Mutational analysis of a minibinder against a bacterial nuclear transport factor 2 family protein

The target was a bacterial nuclear transport factor 2 family protein.

Target sequence: MKIQNLNVNQLSADVYRNYLSYLKAMDEKDIETYGKFLADDVEMWFNNEQFGIGKETILKGLGEYWQSFVSIEHDLTNIYGTDKNYVLEALNHYKRHDGRDATVKAVAFTDLNYNGKVKSVRLYMDMAPIFK

Starting minibinder: RRAIRELREFARAFARRLRENPELATVDAQALLFVFKMLVQAITEFARVPDPSESARRWLRRKADRYRAKAREIGALSEGELERLRELFDEALR

Predicted complex (target, then binder):
Amino acid sequence: MKIQNLNVNQLSADVYRNYLSYLKAMDEKDIETYGKFLADDVEMWFNNEQFGIGKETILKGLGEYWQSFVSIEHDLTNIYGTDKNYVLEALNHYKRHDGRDATVKAVAFTDLNYNGKVKSVRLYMDMAPIFK
Amino acid sequence: RRAIRELREFARAFARRLRENPELATVDAQALLFVFKMLVQAITEFARVPDPSESARRWLRRKADRYRAKAREIGALSEGELERLRELFDEALR
């Protein structure tokens, strides 16, 4: 995870630190720690598709998905919104199992529930650079 | 183009099966649907890249093989369904 390119951060210090820990768990493929941030009824979307509802289903699906690349590094550029409803603009740096790297722009909307757990994630990303 | 449309139809049919038969909608089956939707999205974008790299094609083939192996292990799809998916993946990634 890289934060030296972060330009705008509209989150409070506490929510920002929590969000960095959430993103770090993803970069580390730490499914157990990542799951601690999720509401039981979390929903996840990728582009035009709803990919999952429910924490247990999502953790299993992500655990399988994360094994399809060697590594991901979130390179944060902007965080806009409120402490409960925010959007990340990032460059996602992938290292592929074939030894090649791919970088894609990503936009991720996050909604937290009243307890501060993630209840919704809506990721938008152009996958074309991954297949060059 | 036809193979990708059939892969999407397969995803919708599988989702409908789980919705209509709650006893089949285990966490493993729902996670399989999650992974399948992600894979179909990736293959759809691959098909739009002019002159894609052979390494990208091989990478997607490995992901498709891994998906079918997991689906067999869990018992979520019949052998006939797994063979149909193999044919559709092969055609879509040709």

All structures and binding effects described here were predicted computationally, not measured.

1. The first variant carried Phe46→Val in binder helix 2, where the phenylalanine lay against target Phe131. Computed binding went down. Valine still reached Phe131, but probably covered less of its ring, and binder Trp59 lost contact with target Ile130. The starting design remained the template.

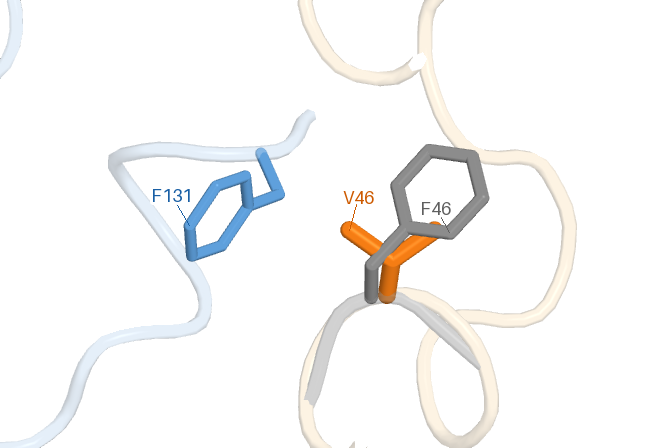
Binder Phe46→Val beside target Phe131, with the old side chain gray, the new one orange and target residues blue. Dashes in these pictures mark polar contacts in a single prediction; the text goes by what most predictions agree on, which may be fewer bonds.

2. Val27→Ala shortened a helix 2 side chain that touched target Glu56 and Lys60. The modelled interaction became weaker. Alanine reached only Glu56, suggesting that valine's extra carbons had provided useful packing against Lys60.

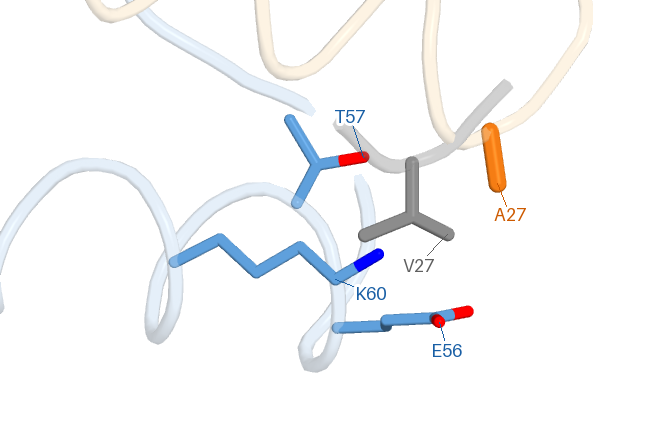
Val27→Ala with target Glu56, Thr57 and Lys60.

3. Met38→Pro + Trp59→Glu replaced a helix 2 methionine contacting target Phe46, Phe51 and Tyr65, and a helix 3 tryptophan contacting target Ile130, Phe131 and the Ser68 backbone. A large predicted loss followed, and the binder could not be placed reliably. Proline may have disrupted the helix, and glutamate suits a hydrophobic patch poorly, but neither was tested alone.

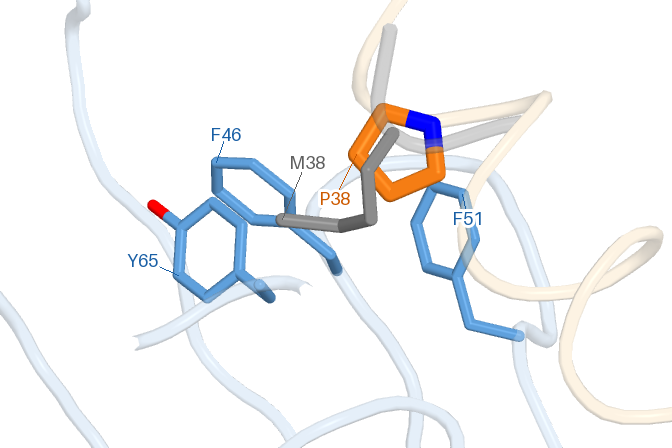
Met38→Pro, laid onto the template's pose, with target Phe46, Phe51 and Tyr65.

4. Ala42→Phe enlarged a helix 2 residue that touched only target Met127. Computed binding went up, and this variant became the template. The ring met target Tyr65 and Phe131 as well as Met127, apparently filling hydrophobic space that alanine had left empty. Binder Trp59 also gained contact with target Phe69.

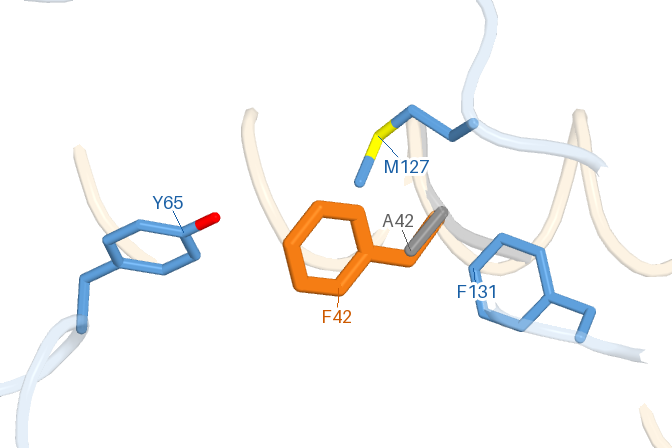
Ala42→Phe with target Tyr65, Met127 and Phe131.

5. Asp28→Tyr + Gln30→Leu altered two helix 2 residues, the first salt-bridged to target Lys60 and the second resting on target Thr57. The result was a predicted loss. Both replacements touched the same partners, but the salt bridge was gone, a plausible cause that could not be separated from the leucine's effect.

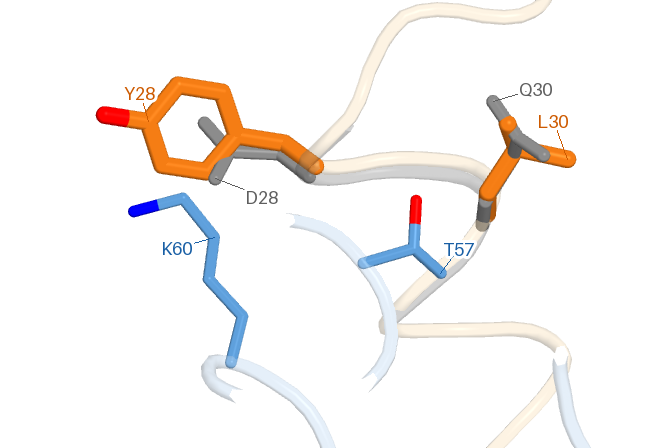
Asp28→Tyr + Gln30→Leu with target Thr57 and Lys60.

6. Ala11→Lys changed a helix 1 position with no consistent target contact. The modelled interaction grew stronger, and the mutation entered the template. The lysine formed a salt bridge with target Glu49, so the gain probably came from extending the interface to a complementary charge.

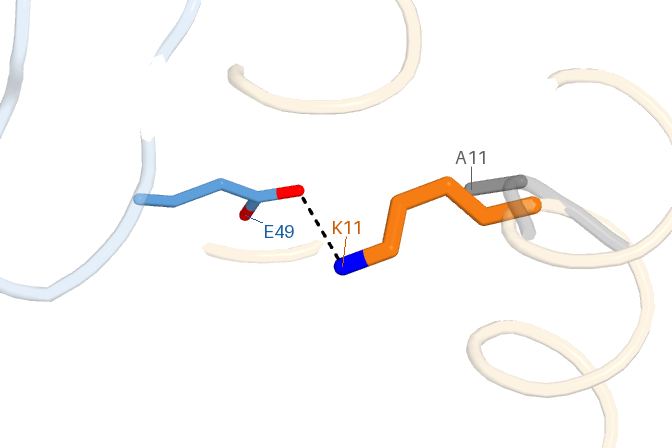
Ala11→Lys with target Glu49.

7. Val35→Gly + Lys37→Arg both lay in helix 2. The valine touched target Glu64, while the lysine lay against target Glu49 and Phe51 and hydrogen-bonded to the Gln50 backbone. Computed binding fell. Arginine kept those contacts and added a salt bridge to Glu49, whereas glycine lost Glu64 and may have loosened the helix. This variant alone could not apportion the loss.

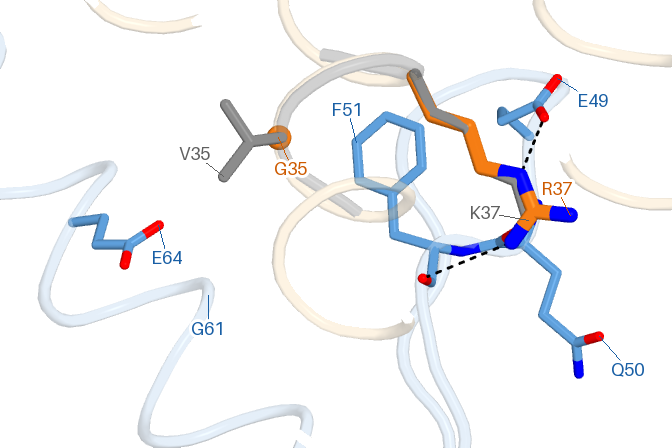
Val35→Gly + Lys37→Arg with target Glu49, Gln50, Phe51, Gly61 and Glu64.

8. Lys63→Ile + Lys70→Arg replaced two helix 3 lysines, the first hydrogen-bonded to target Ser68 and the second without a stable partner in the template. The pair gave a predicted gain and was carried forward. Isoleucine packed against Ser68, arginine only grazed target Glu64, and binder Trp59 added contacts with target Arg96 and Ile130. Closer packing around the tryptophan may have helped, although neither mutation could be credited individually.

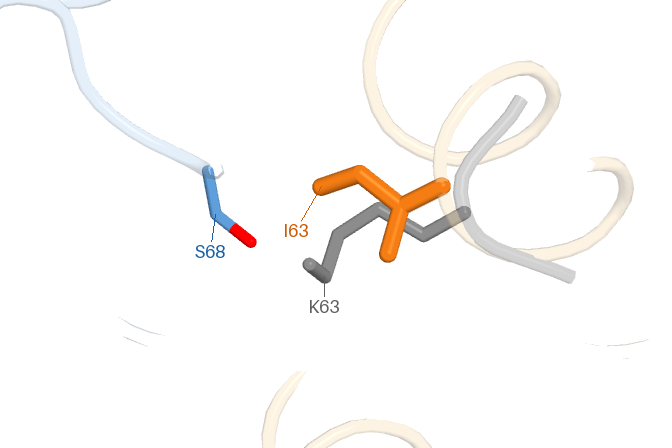
Lys63→Ile with target Ser68.

9. Met38→Leu + Ser55→Gln changed the methionine lying on target Phe51 and Tyr65 and a helix 3 serine hydrogen-bonded to target Asp98. The modelled interaction weakened. Leucine retained both aromatic partners and added target Phe46, while glutamine touched Asp98 without the hydrogen bond. That missing bond, or leucine's branched shape, could have been responsible.

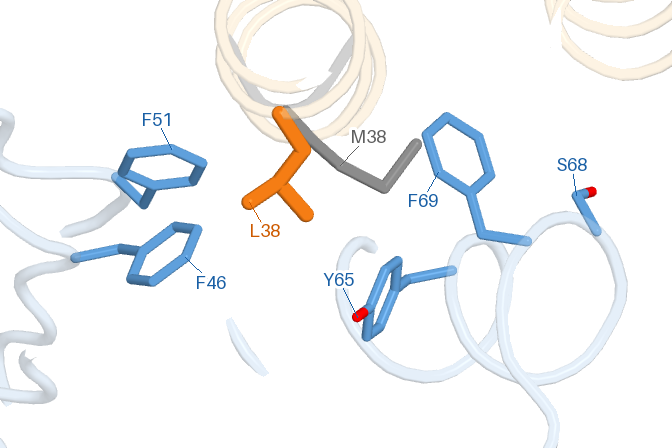
Met38→Leu with target Phe46, Phe51, Tyr65, Ser68 and Phe69.

10. Met38→Tyr + Arg66→His replaced the same methionine and a helix 3 arginine that salt-bridged target Glu64 and hydrogen-bonded to target Ser68. Computed binding was essentially unchanged, and the template stood. Tyrosine kept Phe51 and Tyr65 and bonded to Ser68, while histidine hydrogen-bonded to Glu64. Either both were tolerated or their effects cancelled.

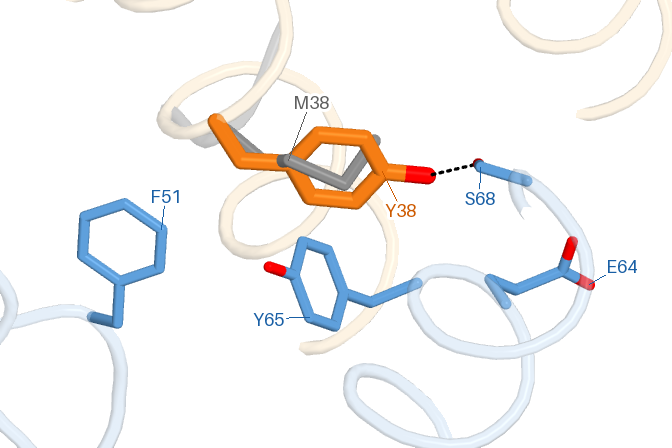
Met38→Tyr with target Phe51, Glu64, Tyr65 and Ser68.

11. Lys37→Arg was next made alone, at the position contacting target Glu49, Phe51 and the Gln50 backbone. It produced a predicted loss. Arginine again salt-bridged Glu49, and its backbone partner shifted to Phe51. These contacts did not readily explain the decline, but glycine need not have been the sole cause in variant 7.

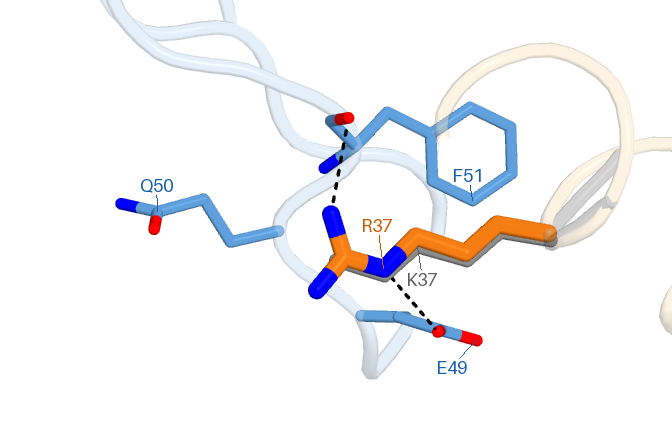
Lys37→Arg with target Glu49, Gln50 and Phe51.

12. Glu45→Gln neutralized a helix 2 residue that lay against target Met127 and Phe131, near the like charge of target Asp126. The modelled interaction stayed about as strong, and the mutation was not retained. Glutamine preserved the packing, suggesting that the repulsion had cost little.

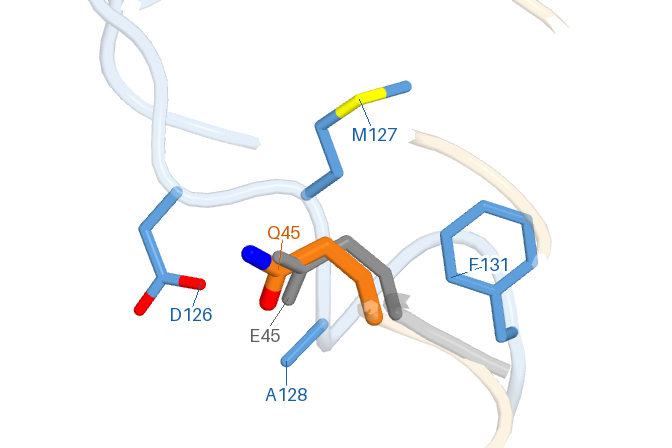
Glu45→Gln with target Asp126, Met127, Ala128 and Phe131.

13. Ala31→Ser added a hydroxyl to a helix 2 residue touching target Lys60. Computed binding held roughly level, so alanine stayed. Serine made the same contact without a new hydrogen bond, and either small side chain appeared to fit.

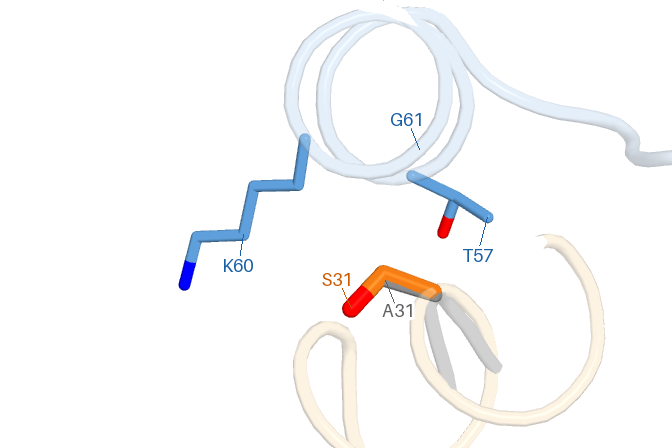
Ala31→Ser with target Thr57, Lys60 and Gly61.

14. Lys37→Trp placed a bulky ring where the lysine met target Glu49, Gln50 and Phe51. Computed binding dropped sharply. Tryptophan reached target Phe46 and hydrogen-bonded to Glu49, but lost the Gln50 backbone bond. Binder Met38 and Gln41 both left target Phe51, and Gln41 lost its bond to the target Phe46 backbone, suggesting that the ring crowded its neighbours.

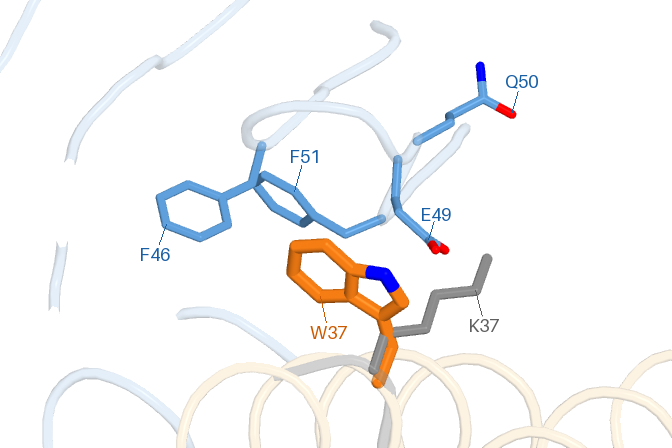
Lys37→Trp with target Phe46, Glu49, Gln50 and Phe51.

15. Phe34→His changed a helix 2 ring nestled among target Met44, Phe51, Ile58, Gly61 and Leu62. The modelled interaction was weaker. Histidine hydrogen-bonded to target Thr57 and the Phe51 backbone, but withdrew from Met44, Ile58, Gly61 and Leu62. The polar bonds apparently did not repay the lost hydrophobic burial.

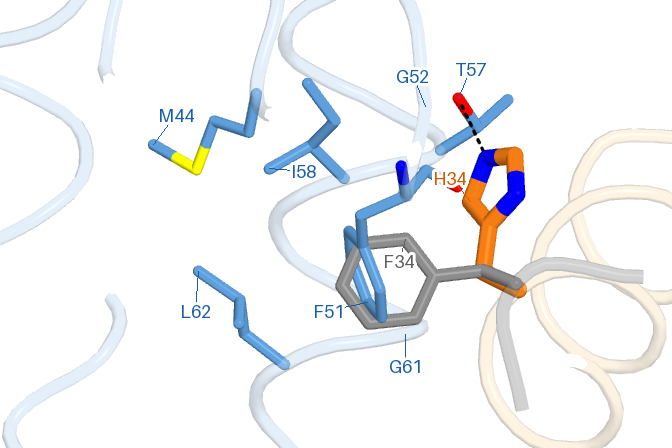
Phe34→His with target Met44, Phe51, Gly52, Thr57, Ile58, Gly61 and Leu62.

16. Lys37→Phe + Phe46→Tyr altered the lysine beside target Glu49, Gln50 and Phe51 and the binder ring on target Phe131. The predicted loss was large. Tyrosine still touched Phe131, but Phe37 kept only Phe51, and binder Gln41 again lost its bond to the target backbone. The resemblance to variant 14 pointed toward position 37, although the tyrosine may have contributed.

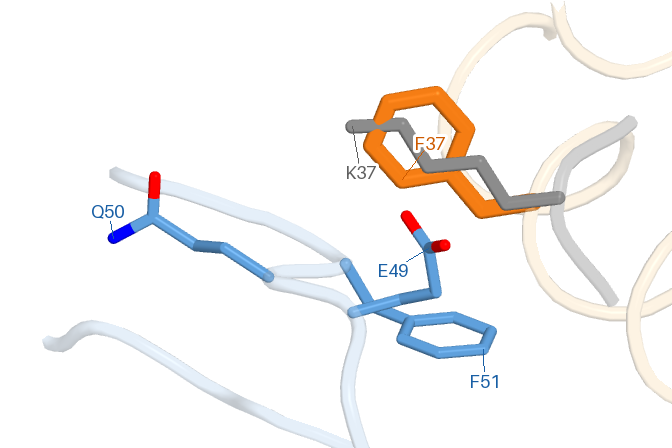
Lys37→Phe with target Glu49, Gln50 and Phe51.

The best design was variant 8, carrying Ala11→Lys + Ala42→Phe + Lys63→Ile + Lys70→Arg. Its computed binding was far stronger than that of the starting design, and its interface was predicted with confidence.

Final sequence: RRAIRELREFKRAFARRLRENPELATVDAQALLFVFKMLVQFITEFARVPDPSESARRWLRRIADRYRARAREIGALSEGELERLRELFDEALR

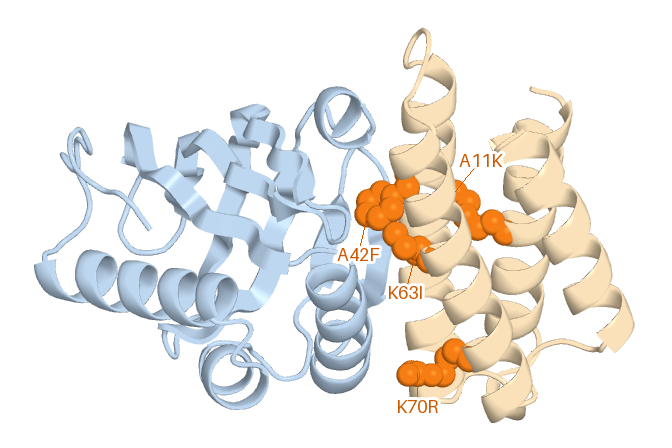
The final complex, with the target pale blue, the binder pale orange and side chains differing from the start as orange spheres.

For this target, the predictions favored large hydrophobic side chains at the centre of the interface: binder Phe34 among target Met44, Phe51, Ile58 and Leu62, binder Phe42 against target Tyr65, Met127 and Phe131, and binder Phe46 on Phe131. Binder Met38 and Trp59 completed this core, although they were changed only in pairs and tyrosine appeared acceptable at 38. Valine was preferred to alanine at 27, and Ile63 and Arg70 were favored jointly.

At the polar margins, the predictions favored binder Lys11 opposite target Glu49, and a slender, flexible lysine at 37 beside the target strand carrying Gln50 and Phe51. Binder Asp28 and Ser55, paired with target Lys60 and Asp98, seemed worth keeping on less direct evidence. Position 31 accepted alanine or serine, and position 45 glutamate or glutamine. The predictions argued against arginine or aromatic rings at 37, histidine at 34 and a smaller side chain at 46, and, less certainly, against proline or glycine within helix 2 and a negative charge at 59.